Engineer: Which part of the target does the binder cover?

Analyst: A greasy patch with an acidic rim. The target's F28, V37, L38, M53 and V57 supply nonpolar surface, and D26, D29 and D33 put negative charge close by. N58, A59 and E60 form one edge.

Engineer: The target is an amino acid thiolation domain containing protein from Pseudonocardiaceae, and the binder is a nanobody. Both are numbered sequentially along the chains shown.
Target sequence: MDSALADLGREYEVVVGRPLDRPHLDIFDLGLDSMAVLALIGRLRDLGYPVRMDDFVNAESLHEVARAMAGTRA
Starting nanobody: QVQLVESGGGLVQAGGSLRLSCAASGSISIILRMGWYRQAPGKERELVAAIKTNGSTKYADSVKGRFTISRDNAKNTVYLQMNSLKPEDTAVYYCNFYVLDFDGNLPEFLSYWGKGTPVTVSS

A model of the two together, with the target as the first chain:
């Protein structure tokens, strides 16, 4: 969890230009557009996390996405 | 091209119930999330409830146990059942849809808002 959340937060900041300071919010409440989410997916896949658009759209929060990432890193 | 139409608001005494509806008209792409927000005079708009395509729901703490969000997939309609209403629930209620559409091959998130339906809860 901690390294997955740290990786998510780091890549989020690169893509969005702001720190992930509210990881309890979902992508819609964080105001992310589709291109930001696609870029974030690409970066996380480069780190070995097999994330998909559905993982972000359906998650109640980015913290939930990070939890799922922690369970699936190859 | 997508218009959201809310209905079901009005004046109700404390302890009463209302059911809000919001239907989408026009051409509909893939709906990702439906939600209800409210705004009382002098306050910021706040999320009340949301439902996603996989059926998962979330609620503001102030409405848990009293409000229920649901959807009718066949009608592209979202509902908010509001029970045990309190004067603090007085606000204009807005529905919101997040939709996935495509500009060429690129996915695009689109956000639609209704005009709002006033709810007044008298003591």
């Amino acid at each position: 969890m901690d390294s997955a959340l740290a990786d998510l937060g780091r890549e989020y900041e690169v893509v969005v230009g702001r720190p992930l300071d509210r990881p309890h919010l979902d992508i819609f409440d964080l105001g992310l557009d589709s291109m930001a989410v696609l870029a974030l997916i690409g970066r996380l896949r480069d780190l070995g996390y097999p994330v998909r658009m559905d993982d972000f759209v359906n998650a109640e929060s980015l913290h939930e996405v990070a939890r799922a990432m922690a369970g699936t890193r190859a | 091209q997508v218009q959201l139409v809310e209905s079901g608001g009005g004046l109700v005494q404390a302890g009463g119930s209302l059911r809000l509806s919001c239907a989408a008209s026009g051409s509909i792409s893939i709906i990702l999330r439906m939600g209800w927000y409210r705004q009382a005079p002098g306050k910021e708009r706040e999320l009340v409830a949301a439902i996603k395509t996989n059926g998962s729901t979330k609620y503001a703490d102030s409405v848990k146990g009293r409000f229920t969000i649901s959807r009718d997939n066949a009608k592209n309609t979202v509902y908010l059942q509001m029970n045990s209403l309190k004067p603090e629930d007085t606000a204009v209620y807005y529905c919101n849809f997040y939709v996935l559409d495509f500009d060429g091959n690129l996915p695009e998130f689109l956000s639609y808002w209704g005009k709002g339906t006033p709810v007044t809860v008298s003591s």

Analyst: Every structure and every binding outcome here is computed; nothing was measured at the bench. In the starting model, CDR1 places L32 and R33 on the target, CDR2 places K52, T53, N54 and K58, and CDR3 places Y98, P107 and F109. Framework residue Y37 also hydrogen-bonds to the target's D29.

Engineer: Does L32R push the affinity of the binder up or down?

Analyst: Down, by prediction. L32, in CDR1, packs on the target's F28 and V57. With R32 the model no longer settles on a trustworthy placement, so there are no new contacts to read. A likely reason is that a charged side chain is a poor substitute for a nonpolar one here. L32 stays.

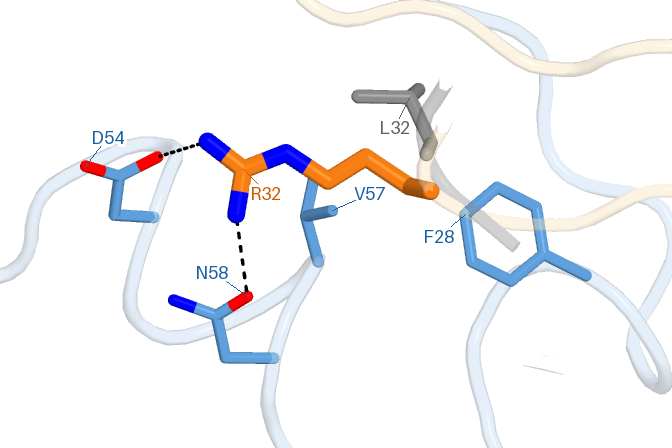
Close-up of L32R, with the old side chain in gray, the new one in orange and the target's F28, D54, V57 and N58 in blue. Here and below, any dashes link polar atoms that lie close in one sampled model; some don't hold up in repeat predictions, and the text doesn't count them.

Engineer: For my report I need a short answer: what is the expected effect of R33->S on binding?

Analyst: Expected to diminish binding. R33, also in CDR1, forms salt bridges with the target's D26 and D29 and packs on F28. The S33 mutant has no reliable modelled pose. Serine is short and uncharged, so it probably cannot replace those salt bridges. R33 stays.

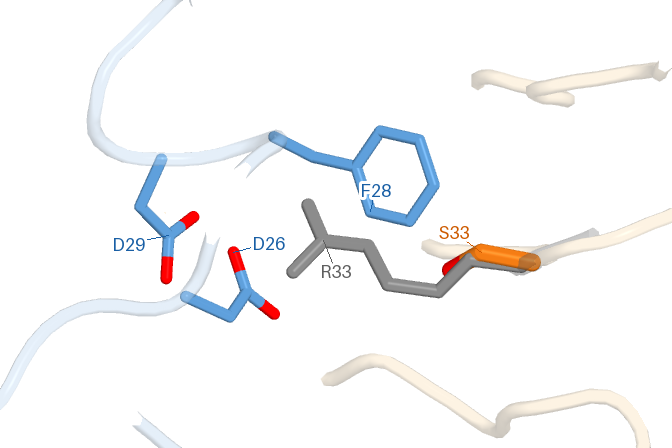
Close-up of R33->S with the target's D26, F28 and D29.

Engineer: What is the expected binding outcome of F109->V?

Analyst: Probably diminished binding. F109, in CDR3, reaches more of the target than any other binder residue, packing on I27, F28, D33, S34 and M53. The V109 mutant is not docked with any confidence. Valine is nonpolar too, but smaller, and probably fills less of that space. F109 stays.

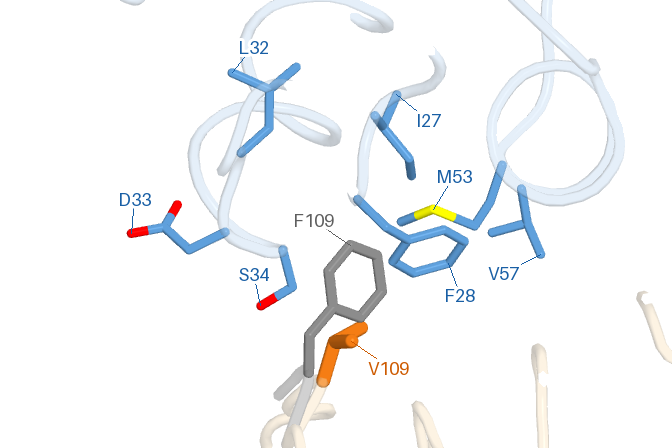
Close-up of F109->V, the variant laid onto the earlier design's pose, with the target's I27, F28, L32, D33, S34, M53 and V57.

Engineer: How does the F109->M mutant stack up against the best design so far?

Analyst: Behind it, according to the prediction. The same five target residues are at stake, and M109 gives no dependable pose either. Methionine is long and nonpolar but has no aromatic ring, which suggests that the ring matters. F109 stays.

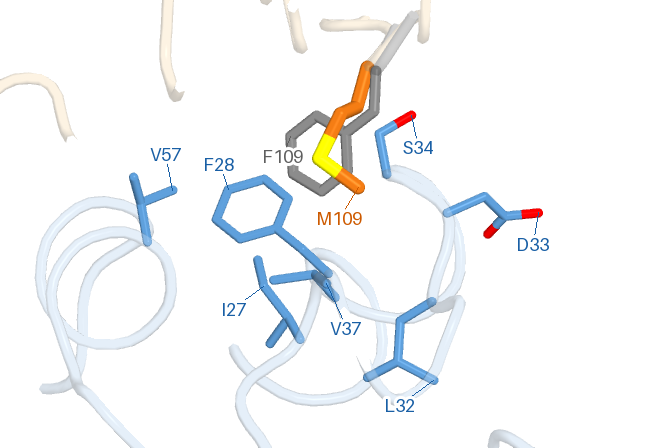
Close-up of F109->M with the target's I27, F28, L32, D33, S34, V37 and V57.

Engineer: Back in CDR1, does L32->T push affinity up or down?

Analyst: Down, as modelled. L32 packs on the target's F28 and V57, and the T32 mutant leaves the complex without a clear placement. Threonine is smaller and more polar than leucine, so it probably offers those two nonpolar residues too little. L32 stays.

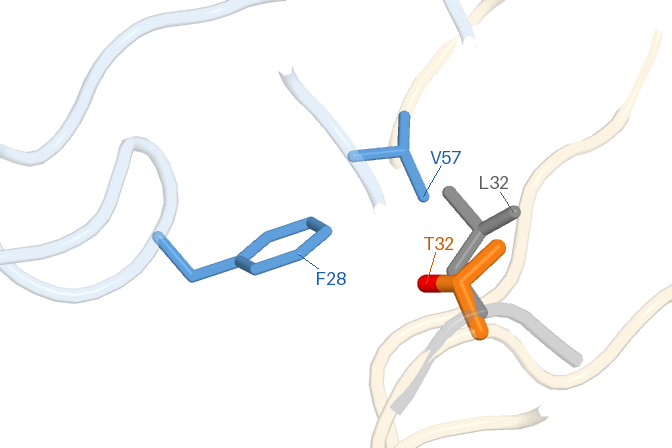
Close-up of L32->T with the target's F28 and V57.

Engineer: A short answer on T53->G, please: what is its expected effect on binding?

Analyst: Expected to enhance binding. T53, in CDR2, hydrogen-bonds to the target's N58, and G53 keeps no lasting contact of its own. Next to it, K52 gives up its packing on N58 and packs on D26 and F28 instead. Losing the bulk of threonine may give K52 that freedom, though the contacts don't prove it. G53 is carried forward.

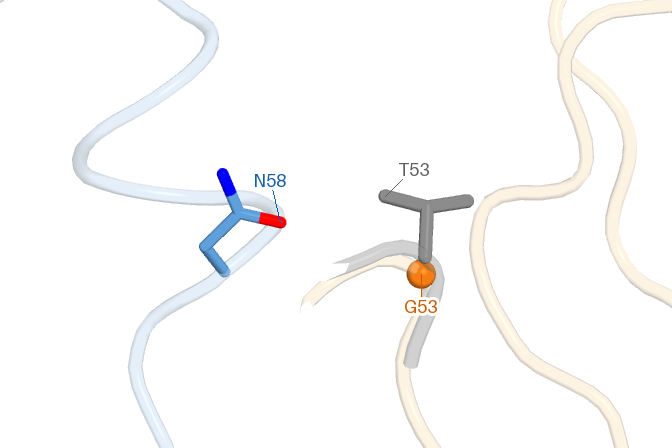
Close-up of T53->G with the target's N58.

Engineer: What is the expected binding outcome of L32->Y, now with G53 in place?

Analyst: Probably much diminished binding. L32 still packs on the target's F28 and V57, and the Y32 mutant finds no convincing position there. Tyrosine is bulkier than leucine and carries a hydroxyl, so it may not fit the space. L32 stays.

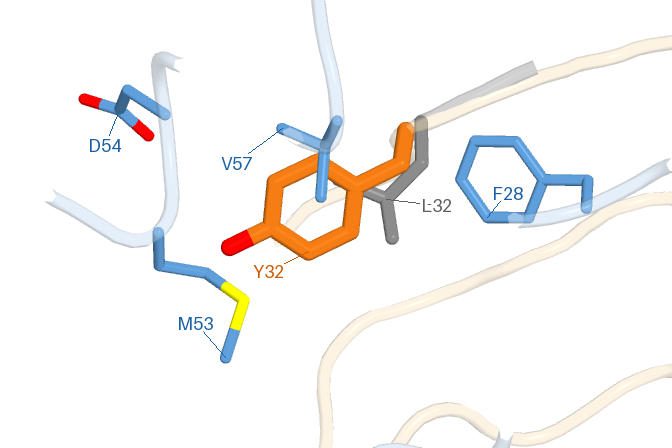
Close-up of L32->Y with the target's F28, M53, D54 and V57.

Engineer: How does F109->N compare with the best design so far?

Analyst: Far behind it, by prediction. F109 now packs on the target's V57 as well as on I27, F28, D33, S34 and M53. For N109 the model offers no pose worth trusting. Asparagine is small and polar, a likely mismatch for a largely nonpolar surface. F109 stays.

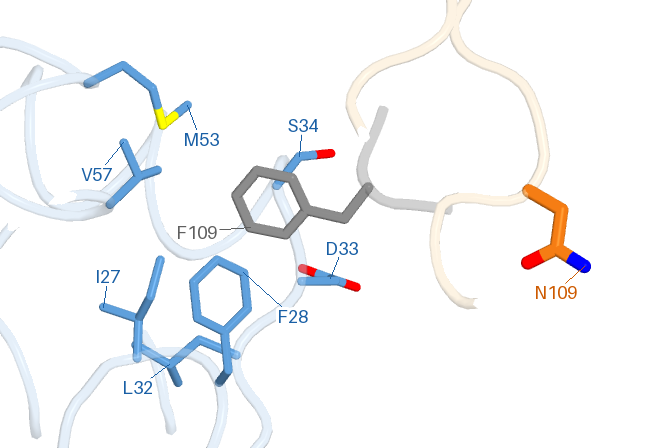
Close-up of F109->N, the variant laid onto the earlier design's pose, with the target's I27, F28, L32, D33, S34, M53 and V57.

Engineer: Does L32->F move the affinity up or down?

Analyst: Down, and by a wide margin in the prediction. L32 packs on the target's F28 and V57, but F32 yields no firm pose. Phenylalanine is nonpolar, so greasiness alone does not seem to be enough. Its greater size is the likelier problem, as it may be for tyrosine. L32 stays.

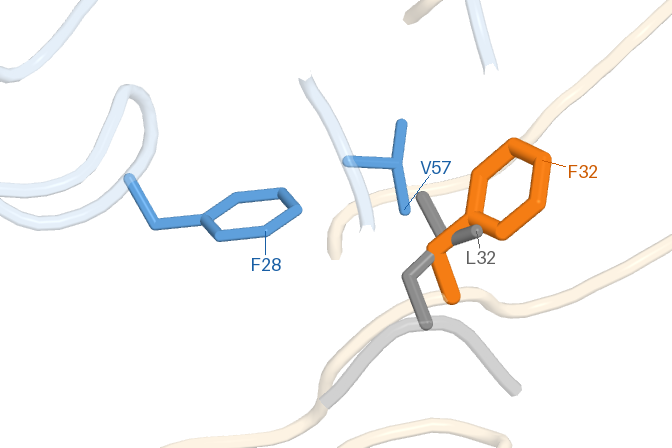
Close-up of L32->F with the target's F28 and V57.

Engineer: For the report, what is the expected effect of R33->E?

Analyst: Expected to diminish binding strongly. R33 pairs with the target's D26 and D29 and packs on F28. The E33 mutant has no believable docked position. Glutamate reverses the charge, and two negatively charged aspartates would probably repel it. R33 stays.

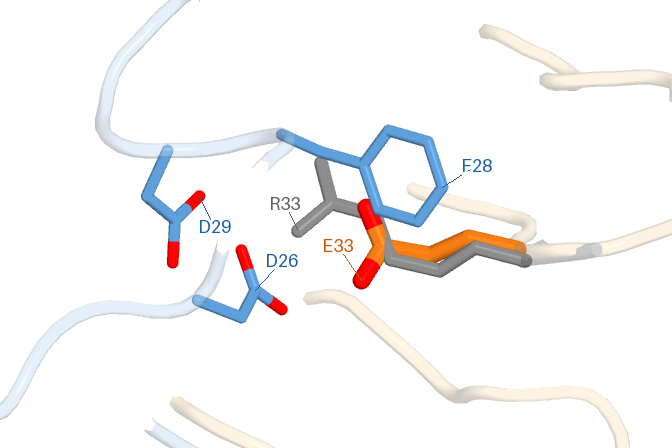
Close-up of R33->E with the target's D26, F28 and D29.

Engineer: What is the expected binding outcome of Y98->K?

Analyst: Probably unchanged binding. Y98, in CDR3, packs on the target's F28, and K98 does the same. The one listed loss is elsewhere, where K52 no longer packs on F28. Lysine's long chain can probably still cover part of F28. With no predicted gain, Y98 stays.

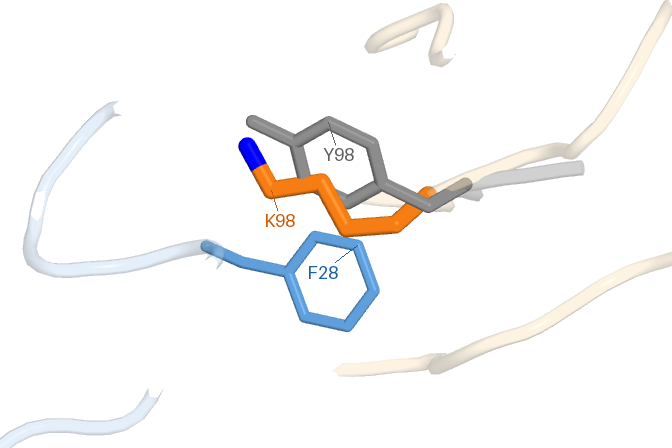
Close-up of Y98->K with the target's F28.

Engineer: And how does the Y98->L mutant stack up?

Analyst: Behind the best design so far, as predicted. L98 also packs on the target's F28, so the direct contact survives. The losses are in neighbouring residues: R33 loses its salt bridge with D26 and its packing on F28, and K52 loses its packing on D26. Why this edit disturbs them is not clear from the contacts. Y98 stays.

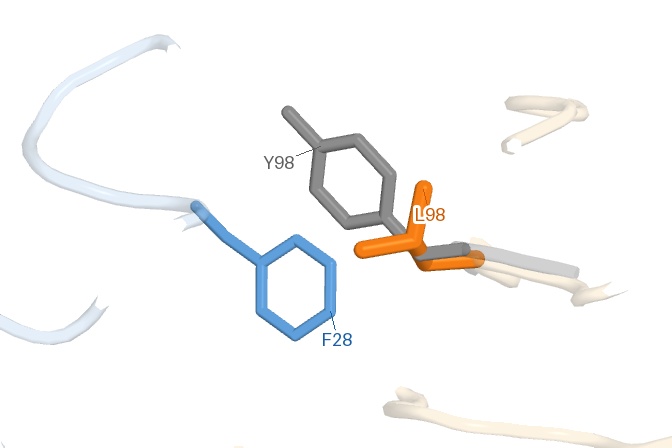
Close-up of Y98->L with the target's F28.

Engineer: Does P107->R push the affinity up or down?

Analyst: Down, by prediction. P107, in CDR3, makes a hydrogen bond from its own backbone to the target's S34 and packs on L38. With R107 the modelled complex loses its clear pose. Arginine is long and charged, probably a poor match for nonpolar L38. P107 stays.

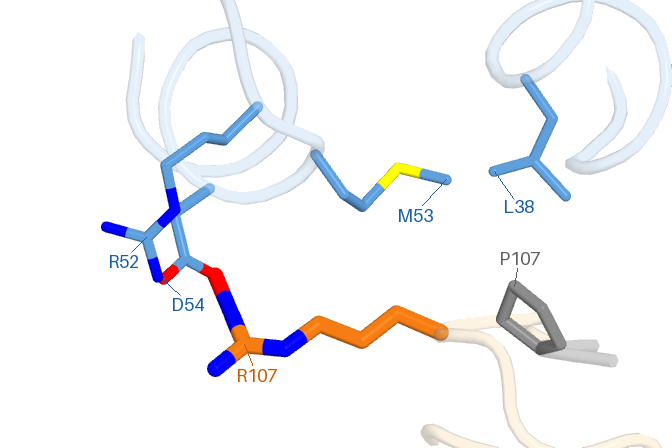
Close-up of P107->R with the target's L38, R52, M53 and D54.

Engineer: What is the expected effect of Y98->Q on binding?

Analyst: Expected to enhance binding. Q98 packs on the target's F28, just as Y98 does, so the change shows up elsewhere. K58, in CDR2, trades its salt bridge with D29 for side-chain hydrogen bonds to the backbone of H24 and E60, and also packs on E60. K52 stops packing on D26 and F28. A polar side chain seems acceptable at 98, but these contacts don't settle why glutamine comes out ahead. Q98 is carried forward with G53.

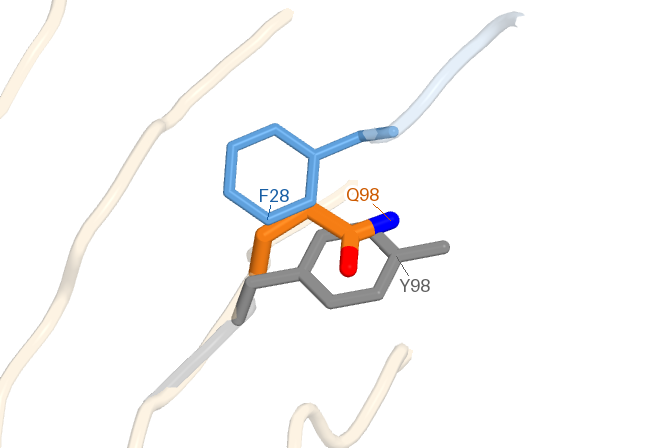
Close-up of Y98->Q with the target's F28.

Engineer: What is the expected binding outcome of S56->Q?

Analyst: Probably unchanged binding. S56, in CDR2, only grazes the target's N58. Q56 does the same and lightly touches E64 too. The longer side chain reaches a little further but appears to gain nothing firm. S56 stays.

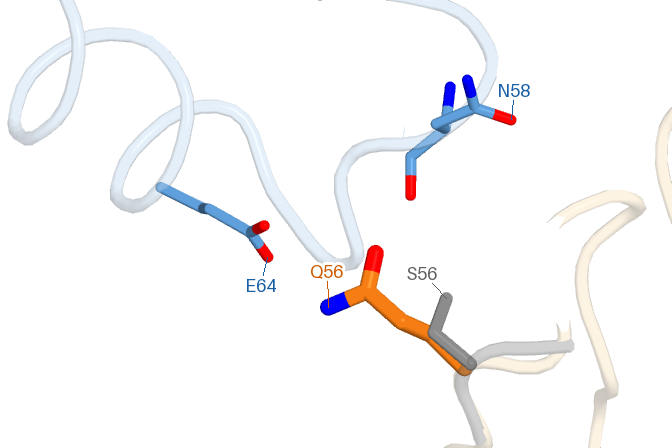
Close-up of S56->Q with the target's N58 and E64.

Engineer: How does K52->F compare with the best design so far?

Analyst: Far ahead of it, in the prediction. K52, in CDR2, has a salt bridge with the target's D26, side-chain hydrogen bonds to the backbone of V57 and A59, and packing on N58. F52 gives up the charge and packs on D26, N58, A59 and E60. Around it, N54 gains a backbone hydrogen bond to N58, K58 forms a salt bridge with D26 while losing its bond to H24, and F109 adds V37. The broad aromatic ring probably suits this edge, and K58 now supplies a positive charge for D26. F52 is carried forward with G53 and Q98.

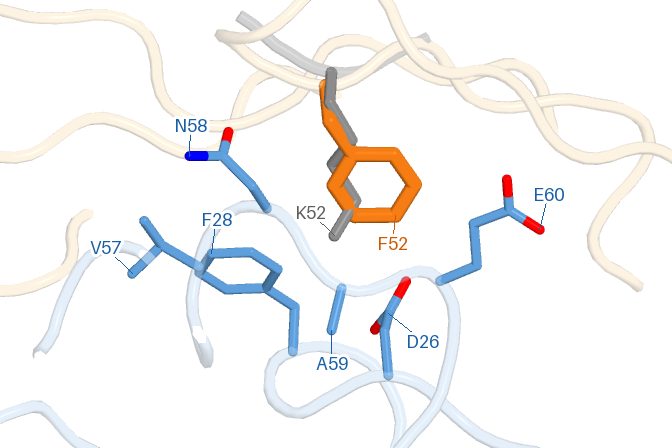
Close-up of K52->F with the target's D26, F28, V57, N58, A59 and E60.

Engineer: Does F52->I push the affinity up or down?

Analyst: Down, and steeply, by prediction. I52 still packs on the target's N58 and E60 but loses D26 and A59, and N54 loses its backbone hydrogen bond to N58. Isoleucine is nonpolar but smaller and has no ring, so it probably covers less of this edge. F52 stays.

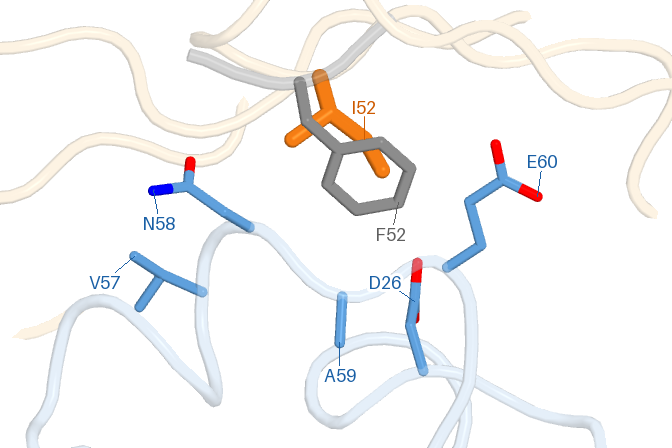
Close-up of F52->I with the target's D26, V57, N58, A59 and E60.

Engineer: Which design comes out on top overall?

Analyst: The one that combines T53->G, Y98->Q and K52->F. It is predicted to bind far better than the starting nanobody, with a confidently modelled interface.
Best design overall: QVQLVESGGGLVQAGGSLRLSCAASGSISIILRMGWYRQAPGKERELVAAIFGNGSTKYADSVKGRFTISRDNAKNTVYLQMNSLKPEDTAVYYCNFQVLDFDGNLPEFLSYWGKGTPVTVSS

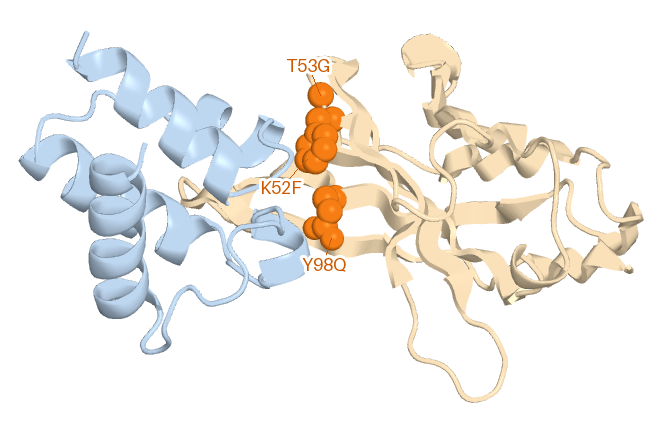
The whole final complex, with the target in pale blue, the binder in pale orange and the side chains that differ from the start as orange spheres.

Engineer: So what does this target want from a binder?

Analyst: The predictions favor a nonpolar core with positive charge beside it.

At 109 they favor phenylalanine, which packs across the target's F28, M53 and V57 and their neighbours; valine, methionine and asparagine all fall short. At 32 they favor leucine against F28 and V57. Polar, charged and larger aromatic replacements all do worse, so both greasiness and size seem to count.

At 33, keep arginine facing D26 and D29, and avoid a short neutral side chain or, worse, an acid. At 107, keep proline by S34 and L38; arginine is the only alternative tested.

At 52, a broad aromatic side chain is favored along D26, N58, A59 and E60. Lysine is modelled as much weaker, and so is isoleucine. Glycine is preferred to threonine at 53, perhaps because it leaves its neighbours more room.

Position 98 is subtler. Glutamine is favored, lysine matches tyrosine and leucine is worse, yet all of them touch F28, so that contact alone can't guide the choice. Position 56 seems to matter little. K58 and N54 make useful-looking contacts in the final model, but neither was varied, so their importance remains an inference.